Engineer: The target is small ribosomal subunit protein bS6 from Nitrospirota: MNFYETAVILNPNSSENEMKSAIDKISSLITSNGGEILKIDNWGKRKLSYELNKQKYGLYIFFLFRSPAGTIRKIEDYFKVYDIVVKFLVIRLSKPQIATIPKNLFGDAPVNPDDINKVKEG

The starting nanobody, numbered sequentially, is: QVQLVESGGGLVQPGGSLRLSCAASGFNFRLAAIGWYRQAPGKQRELVARFFPLGGIEYADSVKGRFTISGDNAKNTVYLQMNSLKPEDTAVYYCNAQVFGPRFSGSGYDYWGQGTQVTVSS

Structure prediction before any mutation:
Amino acid sequence: MNFYETAVILNPNSSENEMKSAIDKISSLITSNGGEILKIDNWGKRKLSYELNKQKYGLYIFFLFRSPAGTIRKIEDYFKVYDIVVKFLVIRLSKPQIATIPKNLFGDAPVNPDDINKVKEG
Amino acid sequence: QVQLVESGGGLVQPGGSLRLSCAASGFNFRLAAIGWYRQAPGKQRELVARFFPLGGIEYADSVKGRFTISGDNAKNTVYLQMNSLKPEDTAVYYCNAQVFGPRFSGSGYDYWGQGTQVTVSS
Repeated sequence: MNFYETAVILNPNSSENEMKSAIDKISSLITSNGGEILKIDNWGKRKLSYELNKQKYGLYIFFLFRSPAGTIRKIEDYFKVYDIVVKFLVIRLSKPQIATIPKNLFGDAPVNPDDINKVKEG
Repeated sequence: QVQLVESGGGLVQPGGSLRLSCAASGFNFRLAAIGWYRQAPGKQRELVARFFPLGGIEYADSVKGRFTISGDNAKNTVYLQMNSLKPEDTAVYYCNAQVFGPRFSGSGYDYWGQGTQVTVSS
């Protein structure tokens, strides 16, 4: 299991439903291939420093996740053919970078497992 | 580990120009939001300009058209070209990096430089 961070720029003219569908498809691709989503950040529409396919804006979505390495090829292959995705970048996190992830983003516990007092850890 | 080192501040006359530099290390430069904030005496720190991954840029309204943010991935350095400087631009300018996206602003993953003074006065 490796940790990954990806930035995805979607077509700025996408409807809210199209954006939600794209996020869901990307998320499902990650989870169905052995991965776990830690955080999805919607940064919204941002002005680009240059035109991209004649667009001056892009919709920015960030994914922080962990998965087997093989999942990345499937994600990137999907991004290449999914026309709502205008640009993307996937980077594997190094061990020092993993240490900077807020602990509250780890999926099993909104609280520290050691703080689960009496609800039965088994 | 994470370091942000600003340089390029100084004293300049109204209408003059300065170029600030921020040398960054210890994080994934390509997936961080990196930019500049400033704080004048007695005022709150405010955003000036910020890079997003994949070329997104944000400027404060007060500096649009006068300031230009740019980056050099080979040197892990962000620049702020400040033209047509005004007395109200006088402030300490801080480099900021938001690792894992802007939603971590003010969290333990929001890193600041020591600041560089810019003074605009005749």

All structures, and all verdicts on whether binding rises, falls or holds, are computed rather than measured.

How does binding shift with F27->T, F100->R and Y111->D? Binder F100 packs against target E5, L64, L93, T100 and I101, while F27 grazes Q97 and Y111 grazes T100.

Analyst: Upward, by prediction, making this the incumbent. R100 forms a salt bridge with target E5 and hydrogen bonds with Q97 and T100, T27 bonds to Q97, and D111 makes no lasting contact. The polar links may help, but no change is isolated.

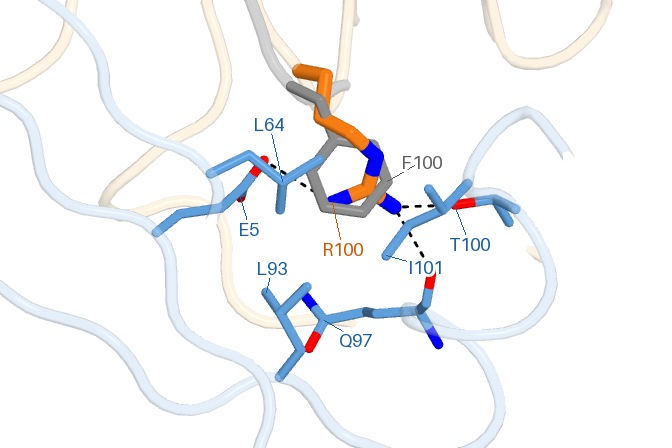
F100->R beside target E5, L64, L93 and T100, with the old side chain gray, the new orange and target residues blue. Dashes in these pictures mark polar contacts in a single prediction; some don't hold up in repeat predictions, and the text doesn't count them.

Engineer: Is binding worse or better with F104->E and D110->E? F104 lies against target K39, and D110 has no steady partner.

Analyst: Better, the predictions say, and both carry forward. E104 pairs with target R46, a plausible charge benefit, though E110, still without a partner, could contribute.

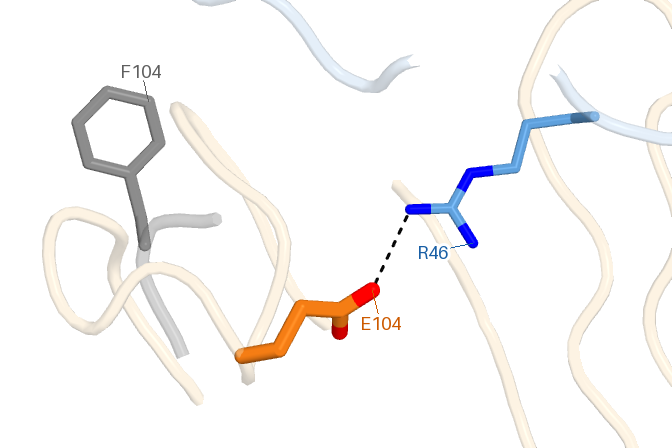
F104->E near target R46.

Engineer: Would it bind better or worse after L54->I and P102->L? L54 nestles among target A7, I9 and K87 through L89, and binder P102 rests on W43.

Analyst: Far worse, computationally, with no reliable placement on the target. Isoleucine's branching near the backbone may fit poorly, but either change could be responsible.

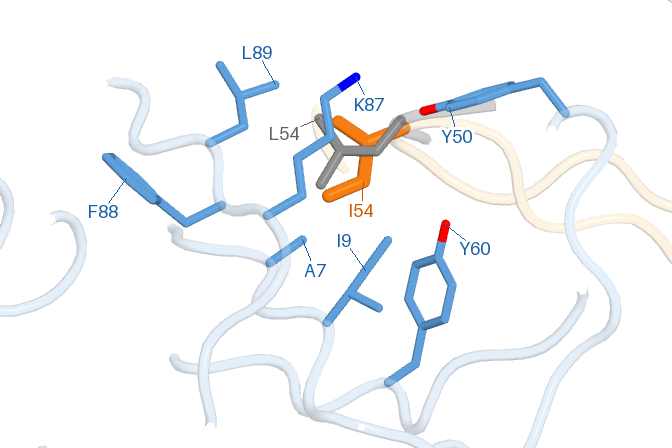
L54->I among target A7, I9, F88 and L89.

Engineer: Are L31->Y and Y109->E tolerated? L31 contacts target E5, A7, L89 and I91, and Y109 leans on T100.

Analyst: No, predicted affinity drops sharply, and the binding geometry becomes uncertain. Tyrosine may crowd a leucine-sized site, or glutamate may sacrifice useful packing.

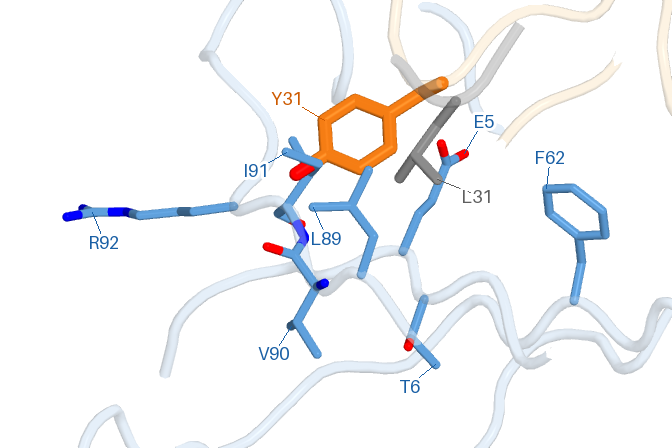
L31->Y near target E5, L89 and I91.

Engineer: Is binding lower or higher after R100->Y? The arginine bonds with target E5, K39, Q97 and T100.

Analyst: Lower, as modelled, so the incumbent stays. Y100 packs against target L64, apparently too little here to replace the lost polar links.

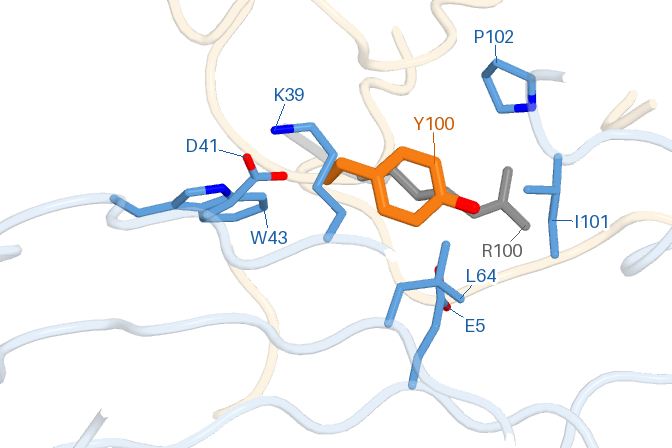
R100->Y near target E5, K39 and L64.

Engineer: Would R100->Y together with T27->F bind less well than the incumbent? T27 only brushes target Q97, and R100 has those same bonds.

Analyst: No, it is predicted to bind better, and takes over. Y100 now packs against target E5, L64, L93 and T100 through P102, keeping the hydrogen bonds to K39, Q97 and T100. Restoring F27 is the only difference from the previous step. It scarcely touches the target, so it may act by shaping the binder's loops.

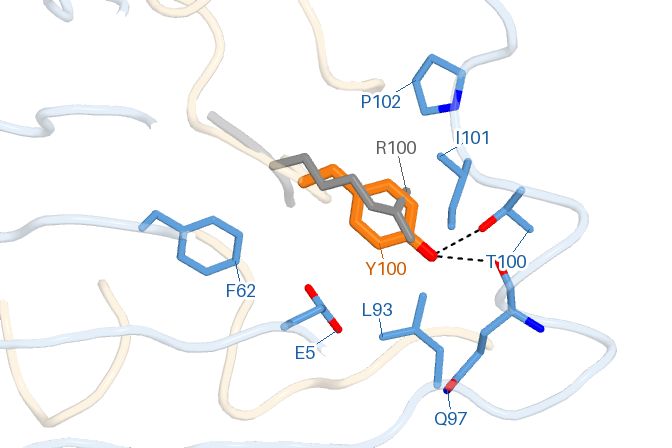
R100->Y near target E5, L93, T100 and I101.

Engineer: What shift comes with R30->D, P102->S and D111->Y? R30 lies on target L89 and I91, binder P102 on W43, and D111 is free.

Analyst: A large predicted fall. D30 only skims its neighbors, Y111 grazes target T100, and S102 makes a backbone bond to D41 but leaves W43, as does binder P53. Lost nonpolar packing is a likely cost.

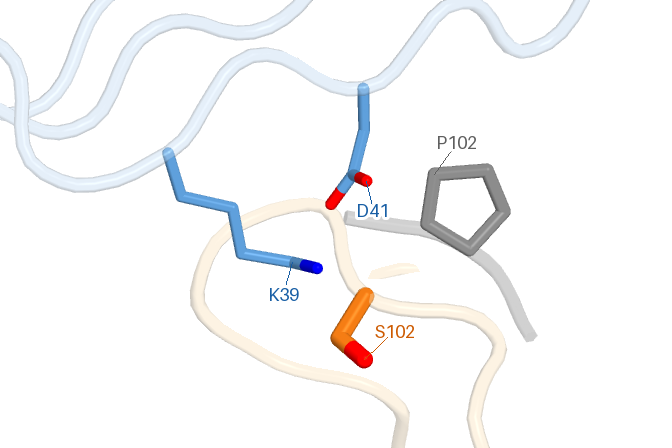
P102->S near target K39 and D41.

Engineer: Does P102->L alone, at that W43 contact, make binding worse or better?

Analyst: Better, by computation, and it is kept. L102 stays on target W43 and bonds to D41 through its backbone. Unlike proline, leucine has an amide hydrogen to donate, and unlike serine it preserves the packing. This casts suspicion on L54->I in the earlier pair.

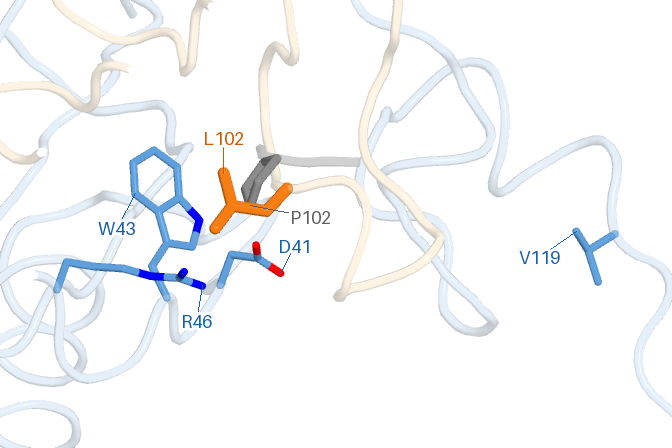
P102->L beside target D41 and W43.

Engineer: Would it bind better or worse after I57->F? I57 pairs backbones with target K47 and touches S49.

Analyst: Neither, the prediction is similar, so I57 remains. F57 spreads over target K47 through S49 and keeps the backbone bond, which probably matters more than side-chain size.

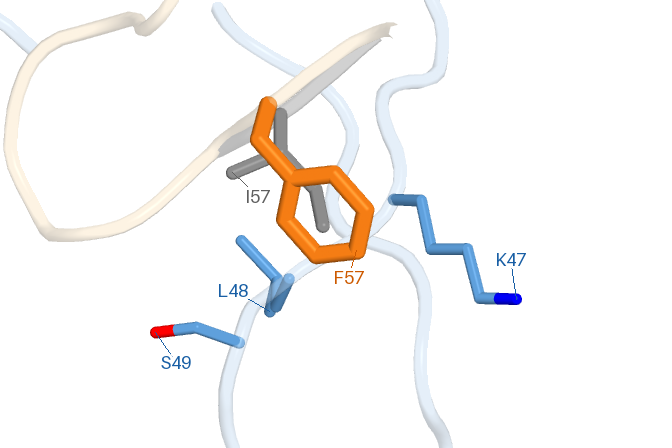
I57->F along target K47, L48 and S49.

Engineer: Is L54->F tolerated? The leucine packs against target A7, I9 and K87 through L89, and its backbone bonds to Y50.

Analyst: Yes, and predicted affinity improves, giving a new incumbent. F54 keeps those packing partners, though not the Y50 bond. The larger ring probably fills this mostly hydrophobic site more fully.

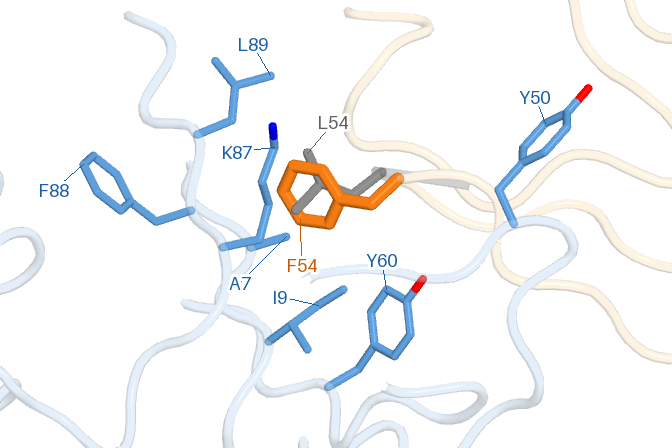
L54->F among target A7, I9, F88 and L89.

Engineer: Is binding lower or higher after G26->D and G108->Q? G26 just reaches target Q97, and G108 skirts target K39 and P102.

Analyst: Much lower in the prediction, with no dependable binding arrangement. Such faint contacts don't explain it, though either glycine may permit a needed backbone bend.

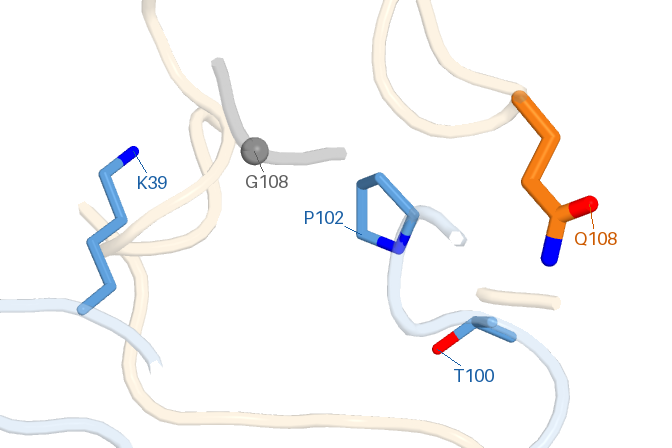
G108->Q near target K39, T100 and P102.

Engineer: Would S105->D bind less well? The serine hydrogen-bonds to target K39 and D41.

Analyst: Yes, as modelled, so serine stays. D105 gains a salt bridge with target K39 but sits near negative D41, and binder E104 loses R46. A neutral hydroxyl seems better suited to oppositely charged neighbors.

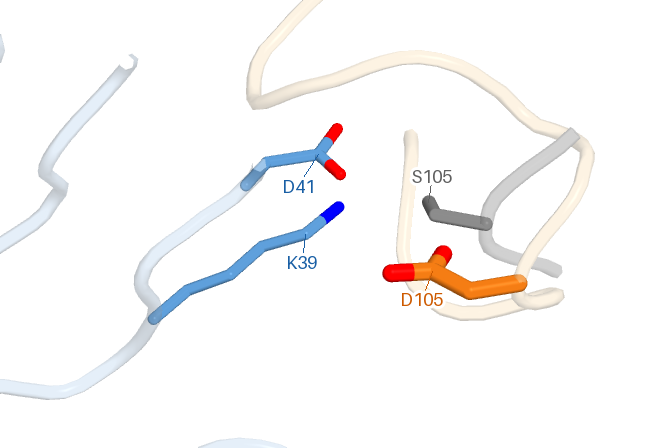
S105->D beside target K39 and D41.

Engineer: How does binding move with N28->E, F52->L and Y109->F? N28 bonds to target E5 and Q97, F52 packs on W43, R46 and Y60, and Y109 touches T100.

Analyst: Steeply down, by prediction, leaving no trustworthy complex. E28 might repel target E5, and L52 gives up an aromatic face, but their effects are inseparable from F109's.

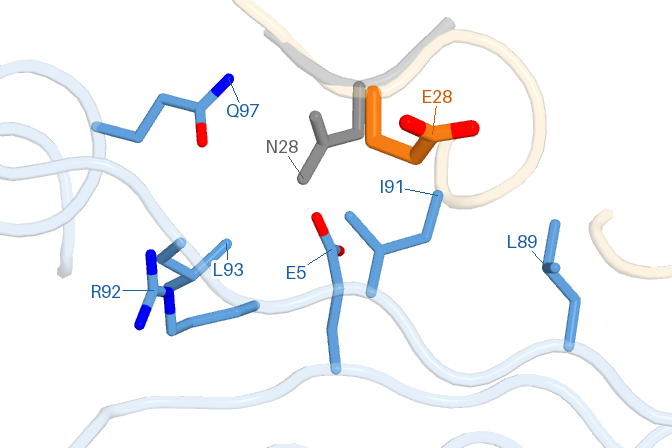
N28->E near target E5, I91 and Q97.

Engineer: Worse or better with F52->G, F54->Y and L102->E? F52 and L102 share target W43, and F54 occupies the site around A7 and I9.

Analyst: Far worse, computationally, with no settled position. Glycine removes a ring, tyrosine may bury a hydroxyl, and glutamate would put negative charge near target D41. Any could hurt.

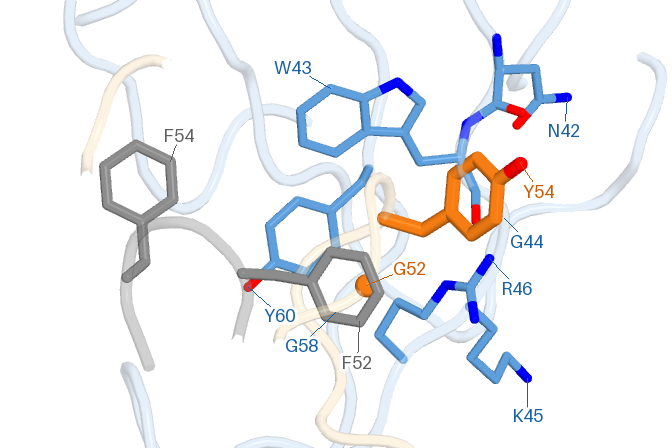
F52->G and F54->Y with target W43, R46 and Y60.

Engineer: Better or worse after F27->L and F52->L? F27 grazes target Q97, while F52 meets W43, R46 and Y60.

Analyst: Much worse is the prediction, again without a credible fit. Every variant lacking F52 fares badly, suggesting its ring matters, though it never changes alone.

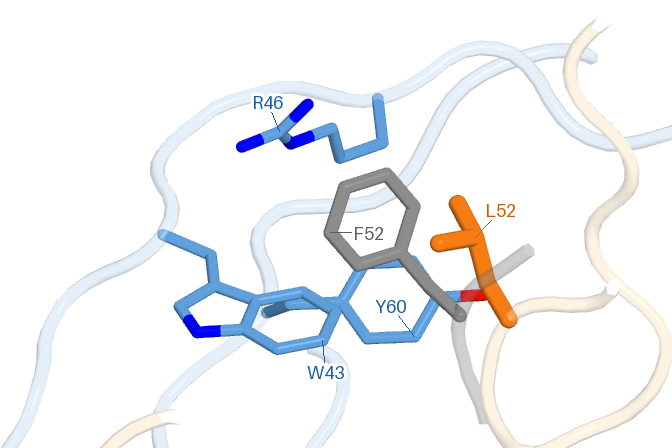
F52->L beside target W43, R46 and Y60.

Engineer: Are G55->M and Y100->I tolerated? G55 bonds through its backbone to target S49, and Y100 spans the patch around F62, L64 and L93.

Analyst: No, modelled affinity falls heavily, and the placement is unreliable. Methionine may strain the turn, while isoleucine lacks tyrosine's reach and hydroxyl.

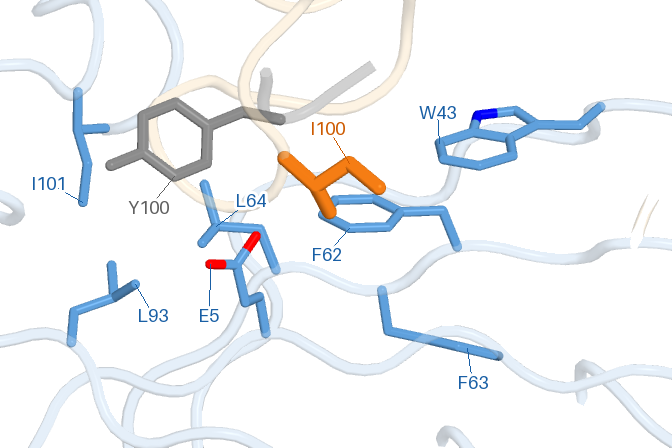
Y100->I near target E5, F62, L64 and L93.

Engineer: Lower or higher after P53->T, G56->Y and Y100->T? P53 packs on target A7, W43 and Y60, both it and G56 bond to Y60, and Y100 covers that same patch.

Analyst: Far lower, as computed, with no convincing complex. Replacing proline and glycine may reshape CDR2, and threonine probably underfills the patch.

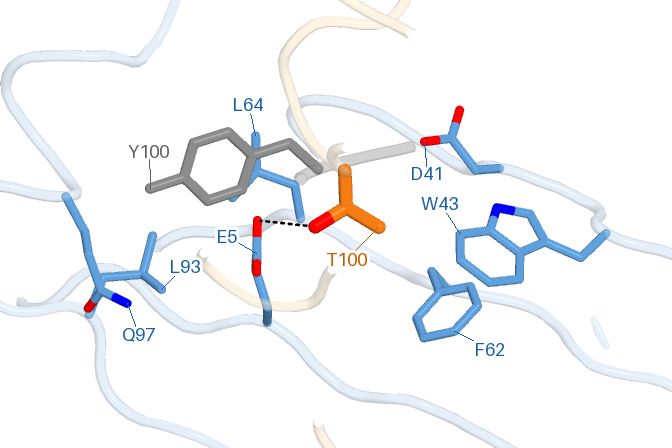
Y100->T near target E5, F62, L64 and L93.

Engineer: Would G26->L with G101->R bind less well? G26 brushes target Q97, and G101 lightly touches K39, D41, W43 and F62.

Analyst: Yes, far less well by prediction, with no reliable geometry. Arginine may find no room, although G26 is also replaced in an earlier poor variant.

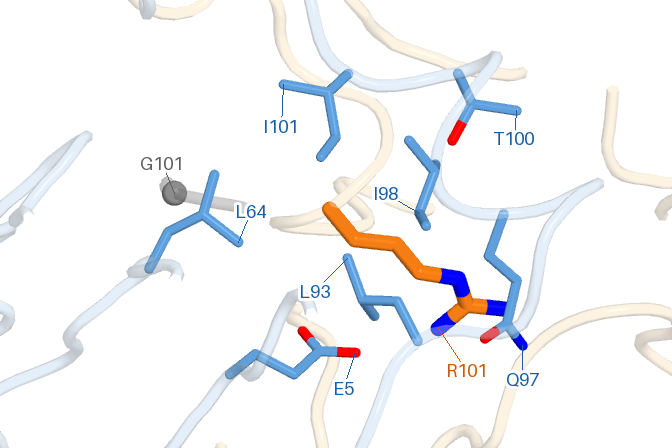
G101->R near target E5, L64 and L93.

Engineer: Which design is best overall?

Analyst: The incumbent, predicted to bind far better than the start. It carries L54->F, F100->Y, P102->L, F104->E, D110->E and Y111->D: QVQLVESGGGLVQPGGSLRLSCAASGFNFRLAAIGWYRQAPGKQRELVARFFPFGGIEYADSVKGRFTISGDNAKNTVYLQMNSLKPEDTAVYYCNAQVYGLRESGSGYEDWGQGTQVTVSS

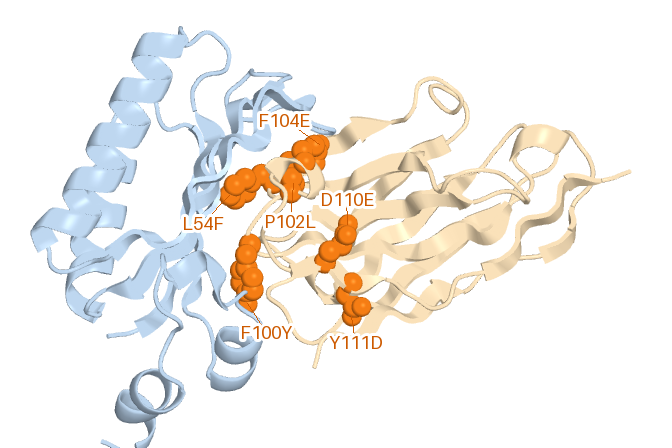
The final complex, with the target pale blue, the binder pale orange and changed side chains as orange spheres.

Engineer: What does this target want from a binder?

Analyst: The predictions favor hydrophobic packing bordered by matched polar groups. Binder F54 fills the site around target A7 and I9, L31 covers L89 and I91, and F52, P53 and L102 pack against W43. Tyrosine suits binder position 100, combining packing with hydrogen bonds, provided F27 accompanies it. Around these, binder N28 bonds to target E5, S105 to K39 and D41, and the backbones of G55 and I57 to S49 and K47, while acidic E58 and E104 complement R46.

They disfavor aspartate at binder position 105. Less certainly, since those changes come in groups, they argue against shrinking F52 or Y100, putting isoleucine at 54, or replacing the loop glycines.